Engineer: The target is an ACT domain-containing protein from Gammaproteobacteria, possibly just one domain of it.

Target sequence: MSRAFAIELEQAEGALLRLLGTIERRGFALAGLQADPTGSGGLSVRLSVDGERDPNVLCRQLERLVDVREVRLLPEPPEETPDTFQATWLQG

Starting minibinder, 81 residues: MREEAYRIFYRLESEFPRVRAVFVEEEPDYVVVEFYDPDGGEDSFAFVIYNPKSGSLRLEVPRRDGYDEAIEVADFLLRLA

Here is the predicted structure of the unmutated complex.
């Protein structure tokens, strides 16, 4: 199951490596990453991970990293397959 | 953009000898770097898409065995911006 995070990260040497190392140690695998420099010396990072563990726990662990200014677990996107579309329509 | 992309490509090959980059001419605003297995084969193990004007970077890691190298390249590129 893929989940996405929005992270505001310090633009410092090794910050990305420490971030991704923590993710891997917690049992998640990076699927993709997008990083955009901000005007405040930081990076706006969007990344997606695959894993079977609770991403909310990961989110809280990432919040504690010294390089992380802010982290949000993004809402689960609609699955790219339409296999649940009938259930979605009935439930609103 | 091509001149800056070639300088970045040269720096990457100098710093990361297992990198073979592919420049995508249809996308003049960014550089695509494909990472290939040094043991041969034509299958890439990671992609970095980098816009040197904005400093934006996208990393895709389809193979886990290329994970560490791709991340180091991404970290290097983000420091250049």
């Amino acid at each position: 199951m893929s989940r996405a995070f929005a992270i505001e990260l310090e633009q410092a040497e090794g910050a990305l490596l420490r971030l991704l190392g923590t993710i891997e140690r917690r049992g998640f695998a990076l699927a993709g990453l997008q990083a955009d420099p901000t005007g405040s010396g930081g990076l706006s990072v969007r990344l997606s991970v695959d894993g079977e563990r609770d991403p909310n726990v990961l989110c809280r662990q990432l919040e504690r990293l010294v390089d992380v200014r802010e982290v949000r677990l993004l809402p689960e996107p609609p699955e790219e397959t339409p296999d649940t579309f009938q259930a979605t329509w009935l439930q609103g | 953009m091509r001149e800056e992309a070639y300088r970045i490509f040269y720096r990457l090959e100098s710093e990361f000898p297992r990198v073979r980059a592919v420049f995508v001419e249809e996308e003049p605003d960014y550089v695509v770097v494909e990472f290939y297995d040094p043991d041969g084969g034509e299958d890439s193990f990671a992609f970095v898409i980098y816009n040197p004007k904005s400093g934006s970077l996208r990393l895709e890691v389809p193979r886990r065995d290329g994970y560490d190298e791709a991340i180091e390249v991404a970290d290097f590129l983000l420091r250049l911006a």

What does the site look like?

Analyst: The target offers a strand edge around L33 and A35, beside a helix carrying L16, L17, L20 and E24. The binder pairs its fourth strand with that edge and lays its second helix against the target's. All structures and binding outcomes here are computer predictions, not measurements. Each trial modifies the parent, meaning the best design so far.

Engineer: Does S54Q/S56E/L59R/L78I improve binding?

Analyst: No, predicted binding is far worse, with no reliable pose. In the parent, S56 hydrogen-bonds to target D36, L59 rests on target L33, and L78 meets target A35 and L43. An acid beside D36 or a charge against L33 could be costly, but their effects can't be separated.

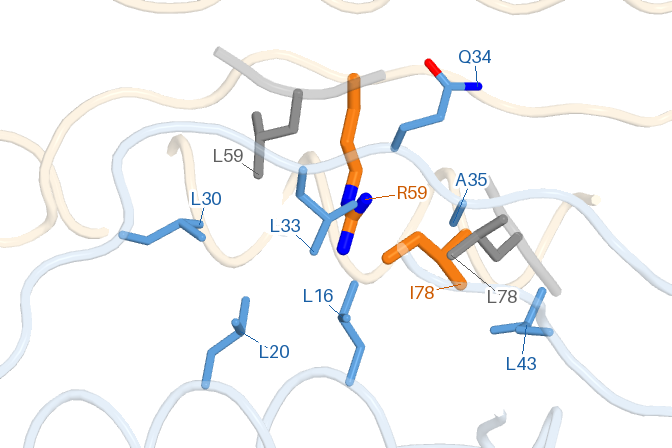
L78I and L59R overlaid on the parent's pose near target L33, A35 and L43, with old side chains gray, new ones orange and target residues blue. Each close-up shows one of several predicted models, with close polar atoms joined by dashes; the text goes by what most predictions agree on, which may be fewer bonds.

Engineer: Does L57K/L59F/Y67H/R79W tend to improve or spoil binding?

Analyst: It is predicted to spoil it badly, leaving no dependable placement. Binder L57 and L59 form the strand pairing, while Y67 and R79 touch target E24 and E13 respectively. Disturbing strand and helix together may be too much.

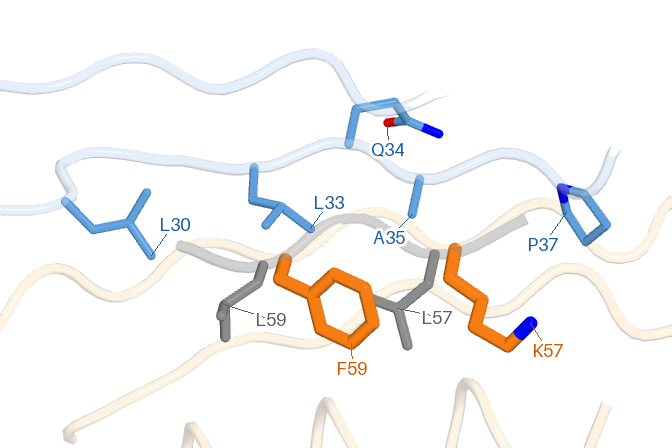
L59F and L57K overlaid on the parent's pose beside target L33, Q34 and A35.

Engineer: How would binding shift with S56E/E60D/D75N/L78I?

Analyst: It would likely weaken sharply, and the modelled pose is uncertain. S56E again puts an acid near target D36, and the branching of L78I may fit poorly against target L43.

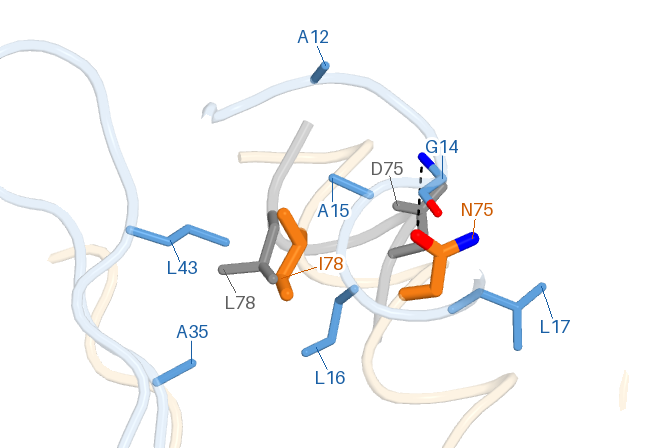
L78I and D75N near target L16, A35 and L43.

Engineer: Classify G55I/V61Y/E72R/D75T as affinity-enhancing, affinity-reducing or neutral.

Analyst: Strongly affinity-reducing, by prediction. These binder positions only graze the target in the parent, and the variant has no trustworthy pose, so contacts don't explain the loss.

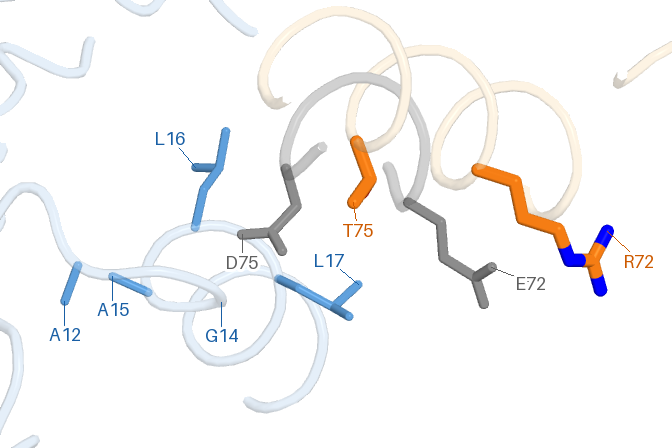
D75T and E72R beside target G14 through L17.

Engineer: Does L57I/R58L/L59A/A81S improve binding?

Analyst: No, computed binding is much worse, with no convincing complex. Three consecutive residues of the binder's pairing strand change, and L59A removes most of a side chain that lay on target L33, which may contribute.

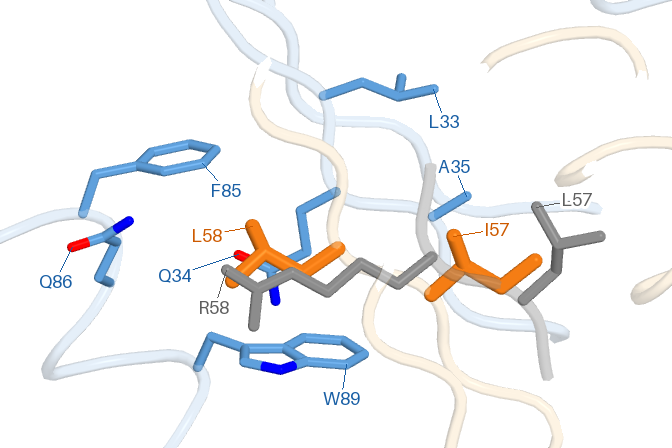
R58L and L57I with target L33 through A35, F85 and W89.

Engineer: Tell me whether D68R/D75E tends to improve or spoil binding.

Analyst: It tends to improve predicted binding, so this becomes the parent. On the binder's second helix, D68 sat near the like charge of target E24. R68 instead forms a salt bridge with it and touches target L20. Binder D75 only brushed the start of the target helix, whereas the longer E75 hydrogen-bonds to the backbone of G14, A15, L16 and L17 there. A helix's first turn exposes amide groups that suit a carboxylate. Both changes make chemical sense, though this trial can't divide the credit.

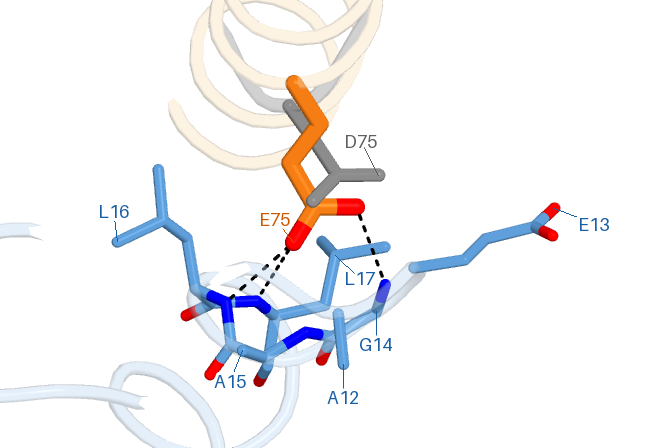
D75E beside target G14, A15, L16 and L17.

Engineer: How would binding shift with L57Y/L59Y/L78F?

Analyst: It is expected to weaken greatly, and no clear pose emerges. These binder leucines meet target A35, L33 and L43 respectively, and three aromatic rings may crowd that seam.

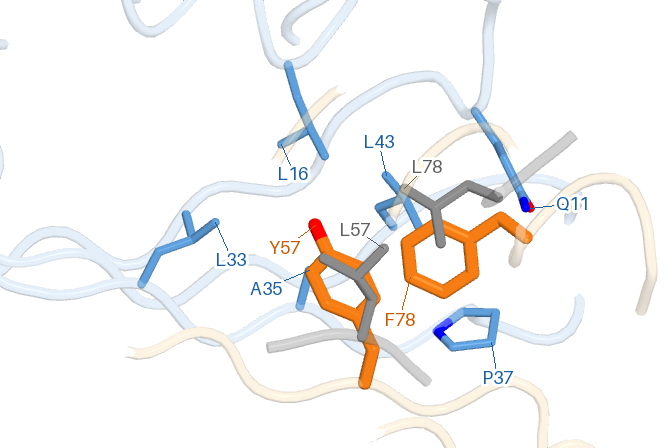
L57Y and L78F near target L33, A35 and L43.

Engineer: How would you classify L57S/E72N/E75Y?

Analyst: As heavily affinity-reducing in the prediction, with no settled placement. E75Y removes the carboxylate capping the target helix, and L57S puts a small polar residue in the pairing strand. Either could matter.

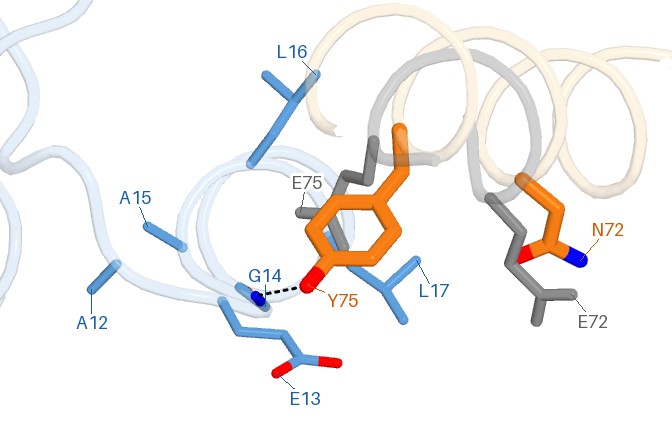
E75Y and E72N beside target G14 through L17.

Engineer: Does A74D/E75R improve binding?

Analyst: No, it makes modelled binding far worse and the pose unreliable. Arginine can't accept the hydrogen bonds that binder E75 did, and A74D brings a charge near hydrophobic target L16. Both are plausible liabilities.

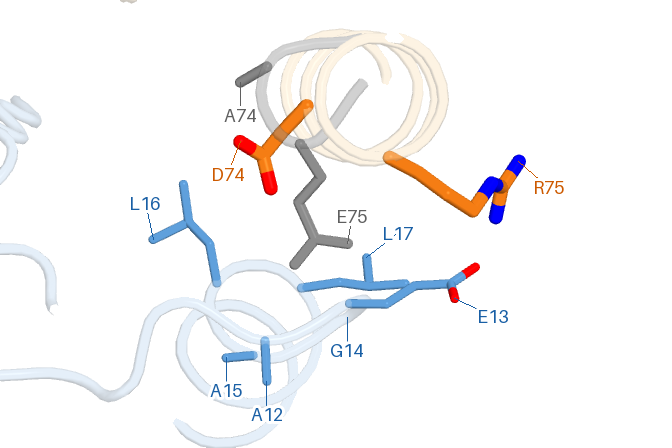
E75R and A74D near target G14, L16 and L17.

Engineer: Does L57I/P62G/R64M/R68M tend to help or spoil binding?

Analyst: It tends to spoil predicted binding. Binder I57 keeps the backbone bond to target A35, but M64 loses contact with target A29, and M68 gives up the salt bridge to target E24. Binder L78 also loses its bond to target Q11. Removing positive charge near E24 may be part of the cost.

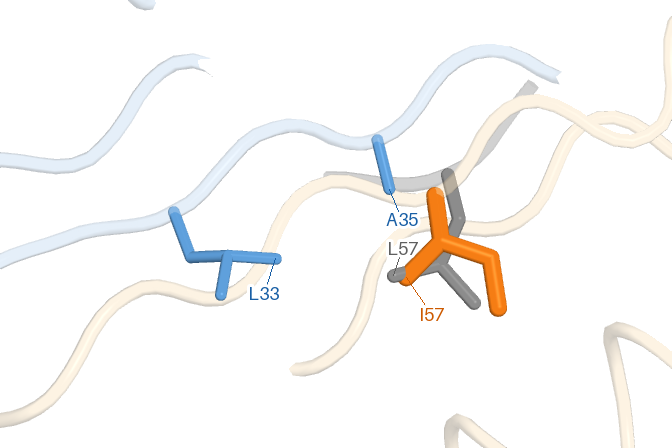
L57I beside target L33 and A35.

Engineer: How would binding shift if the binder took on E15R/S54T/Y67A?

Analyst: It would probably strengthen, according to the prediction, and all three carry forward. Binder Y67 touched target L20 and hydrogen-bonded to E24, while A67 keeps only the L20 contact. The binder's strand gains packing against target G32, A35 and D36, so perhaps a smaller side chain lets it settle closer. Binder R15 has no stable contact and T54 just skims target P37, but neither can be ruled out.

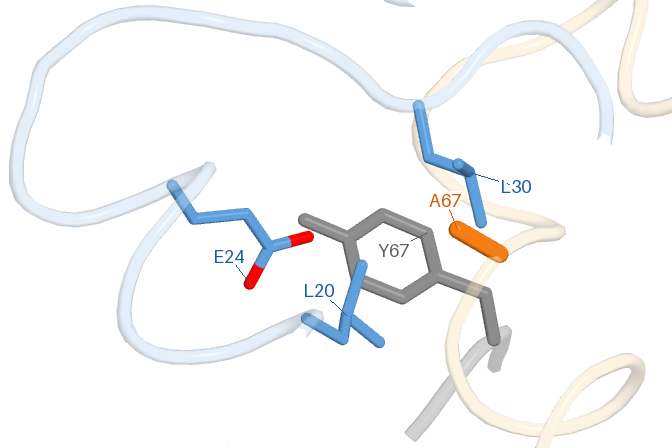
Y67A near target L20, E24 and L30.

Engineer: Classify V24T/E75L by its effect on affinity.

Analyst: Affinity-reducing, as computed. Binder L75 still touches target L16 and L17 but loses the hydrogen bonds to their helix. Binder position 24 has no lasting contact before or after, which points to the missing cap as the likelier cause.

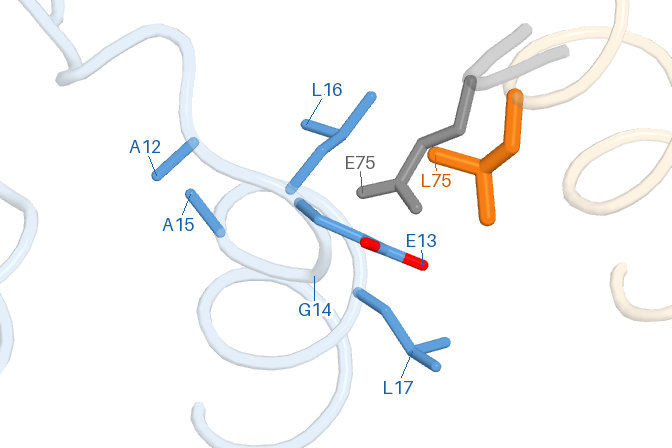
E75L beside target G14 through L17.

Engineer: Does L57I/E75K improve binding?

Analyst: No, predicted binding is worse. Binder I57 stays paired with target A35, but the pose shifts, with binder K75 leaving the start of the helix for a salt bridge to target E24. That new bridge apparently doesn't repay the lost cap and packing.

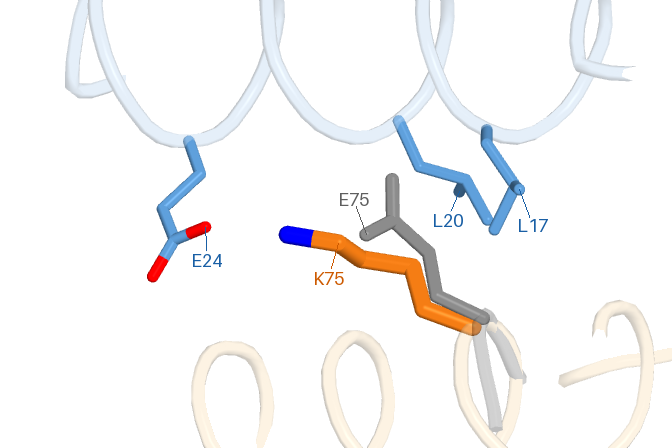
E75K near target L17, L20 and E24, with the parent overlaid on the new pose.

Engineer: Would V32H/S56F/L59F/I71F tend to improve or spoil binding?

Analyst: It is expected to spoil it severely, with no credible pose. Binder I71 nestled among target L16, L17, L20 and L30, where phenylalanine may not fit. S56F also removes the hydroxyl that bonded to target D36.

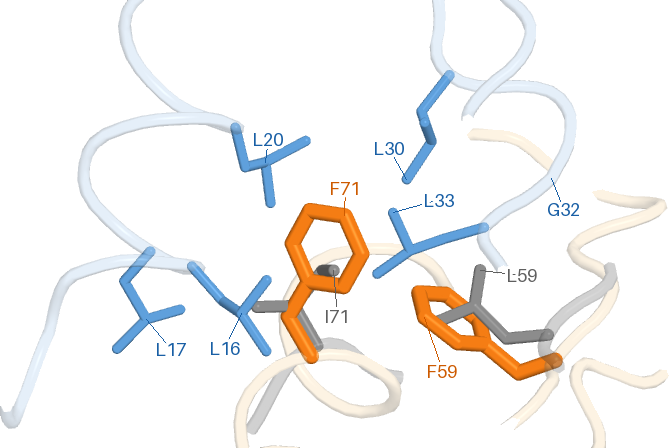
I71F and L59F among target L16, L20, L30 and L33.

Engineer: How would binding shift with L59F/E60K/V61S?

Analyst: Modelled binding weakens. Binder F59 keeps its strand pairing and adds contact with target L30, and K60 reaches target F85 and W89. However, S61 loses the backbone bond that the parent's V61 made with target A31. Serine favors strands less than valine, so frayed pairing may outweigh the added contacts.

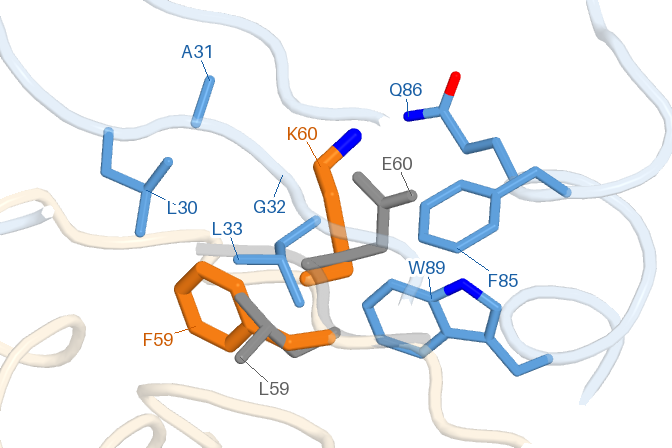
L59F and E60K with target L30, L33, F85 and W89.

Engineer: Is N51L/L57R/L78V affinity-enhancing, affinity-reducing or neutral?

Analyst: Sharply affinity-reducing in the prediction, with the placement unresolved. Binder L57 lay against target A35, and L78 against target L43. A charge at the first and a shorter side chain at the second could undermine that hydrophobic patch.

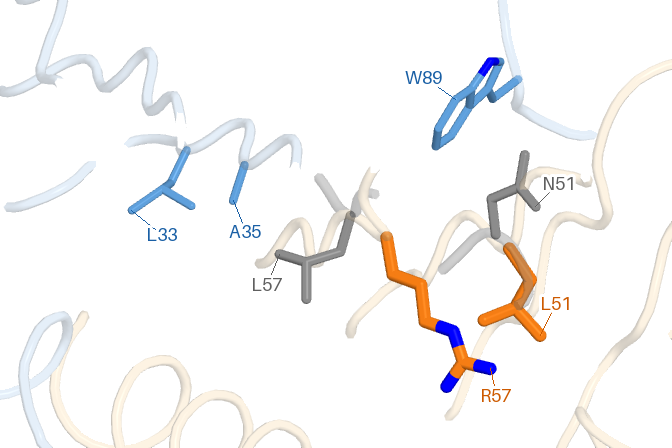
L57R and N51L overlaid on the parent's pose with target L33, A35 and W89.

Engineer: Does F35L/P52L/E60R/E72R improve binding?

Analyst: Yes, predicted binding improves, making this the parent. On the pairing strand, binder E60 hardly met the target, whereas R60 lies against target L90 and hydrogen-bonds to its backbone. Binder V24 and E27 also gain contact with target F85. Engaging this C-terminal segment may be the benefit. Binder R72 loses its predecessor's contact with target L17, and binder L35 and L52 make no consistent contact, but no substitution is isolated.

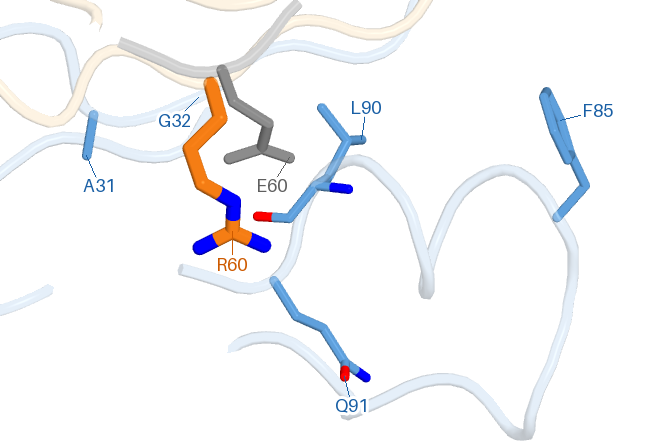
E60R near target F85, L90 and Q91.

Engineer: Tell me whether G40E/I71V tends to improve or spoil binding.

Analyst: It tends to improve computed binding, and both substitutions are kept. Binder V71 retains contact with target L16, L17 and L20 while releasing L30. Binder R58 now meets target F85 as V24 and E27 let go, and packing returns between binder E75 and target L17. Valine may seat the helix more comfortably, though binder E40, in a loop without stable target contact, could act indirectly.

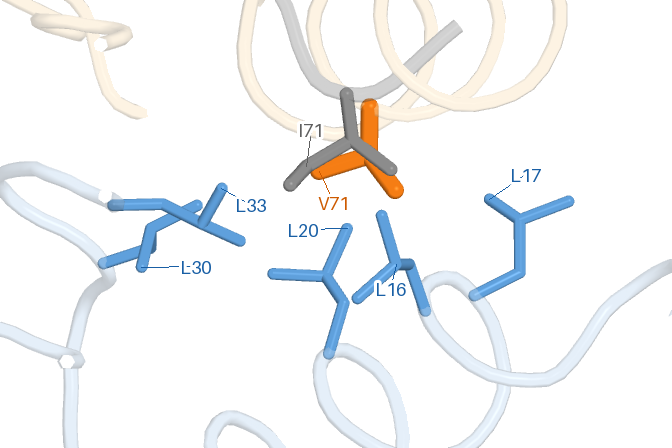
I71V among target L16, L17, L20 and L30.

Engineer: Which design is best overall?

Analyst: That last variant, predicted to bind far better than the start, with a confidently modelled interface. It carries E15R/F35L/G40E/P52L/S54T/E60R/Y67A/D68R/I71V/E72R/D75E.

Final sequence: MREEAYRIFYRLESRFPRVRAVFVEEEPDYVVVELYDPDEGEDSFAFVIYNLKTGSLRLRVPRRDGAREAVRVAEFLLRLA

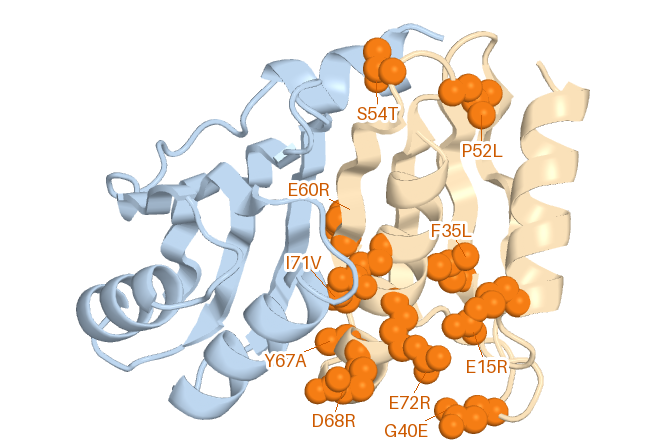
The final complex, with the target pale blue, the binder pale orange and side chains that differ from the start as orange spheres.

Engineer: What does this target want from a binder?

Analyst: The predictions favor a strand whose L57, L59 and V61 pair with target A35, L33 and A31, with a small hydroxyl at binder position 56 for target D36. On the binder's helix, they favor glutamate at 75 to cap the target helix, compact hydrophobic residues at 67 and 71 against its leucines, and leucine at 78 for target L43. Binder Y30, I49 and R58 add contacts with target L90, W89 and F85. Arginines at binder 60 and 68 arrive in improved variants, although their contacts aren't evident in the final interface.

The predictions disfavor replacing the capping glutamate, putting charges or aromatic rings at binder 57 and 59, reshaping leucine 78, and enlarging position 71. An acid facing target E24 also looks unfavorable. Because every trial combines substitutions, each of these preferences remains an inference.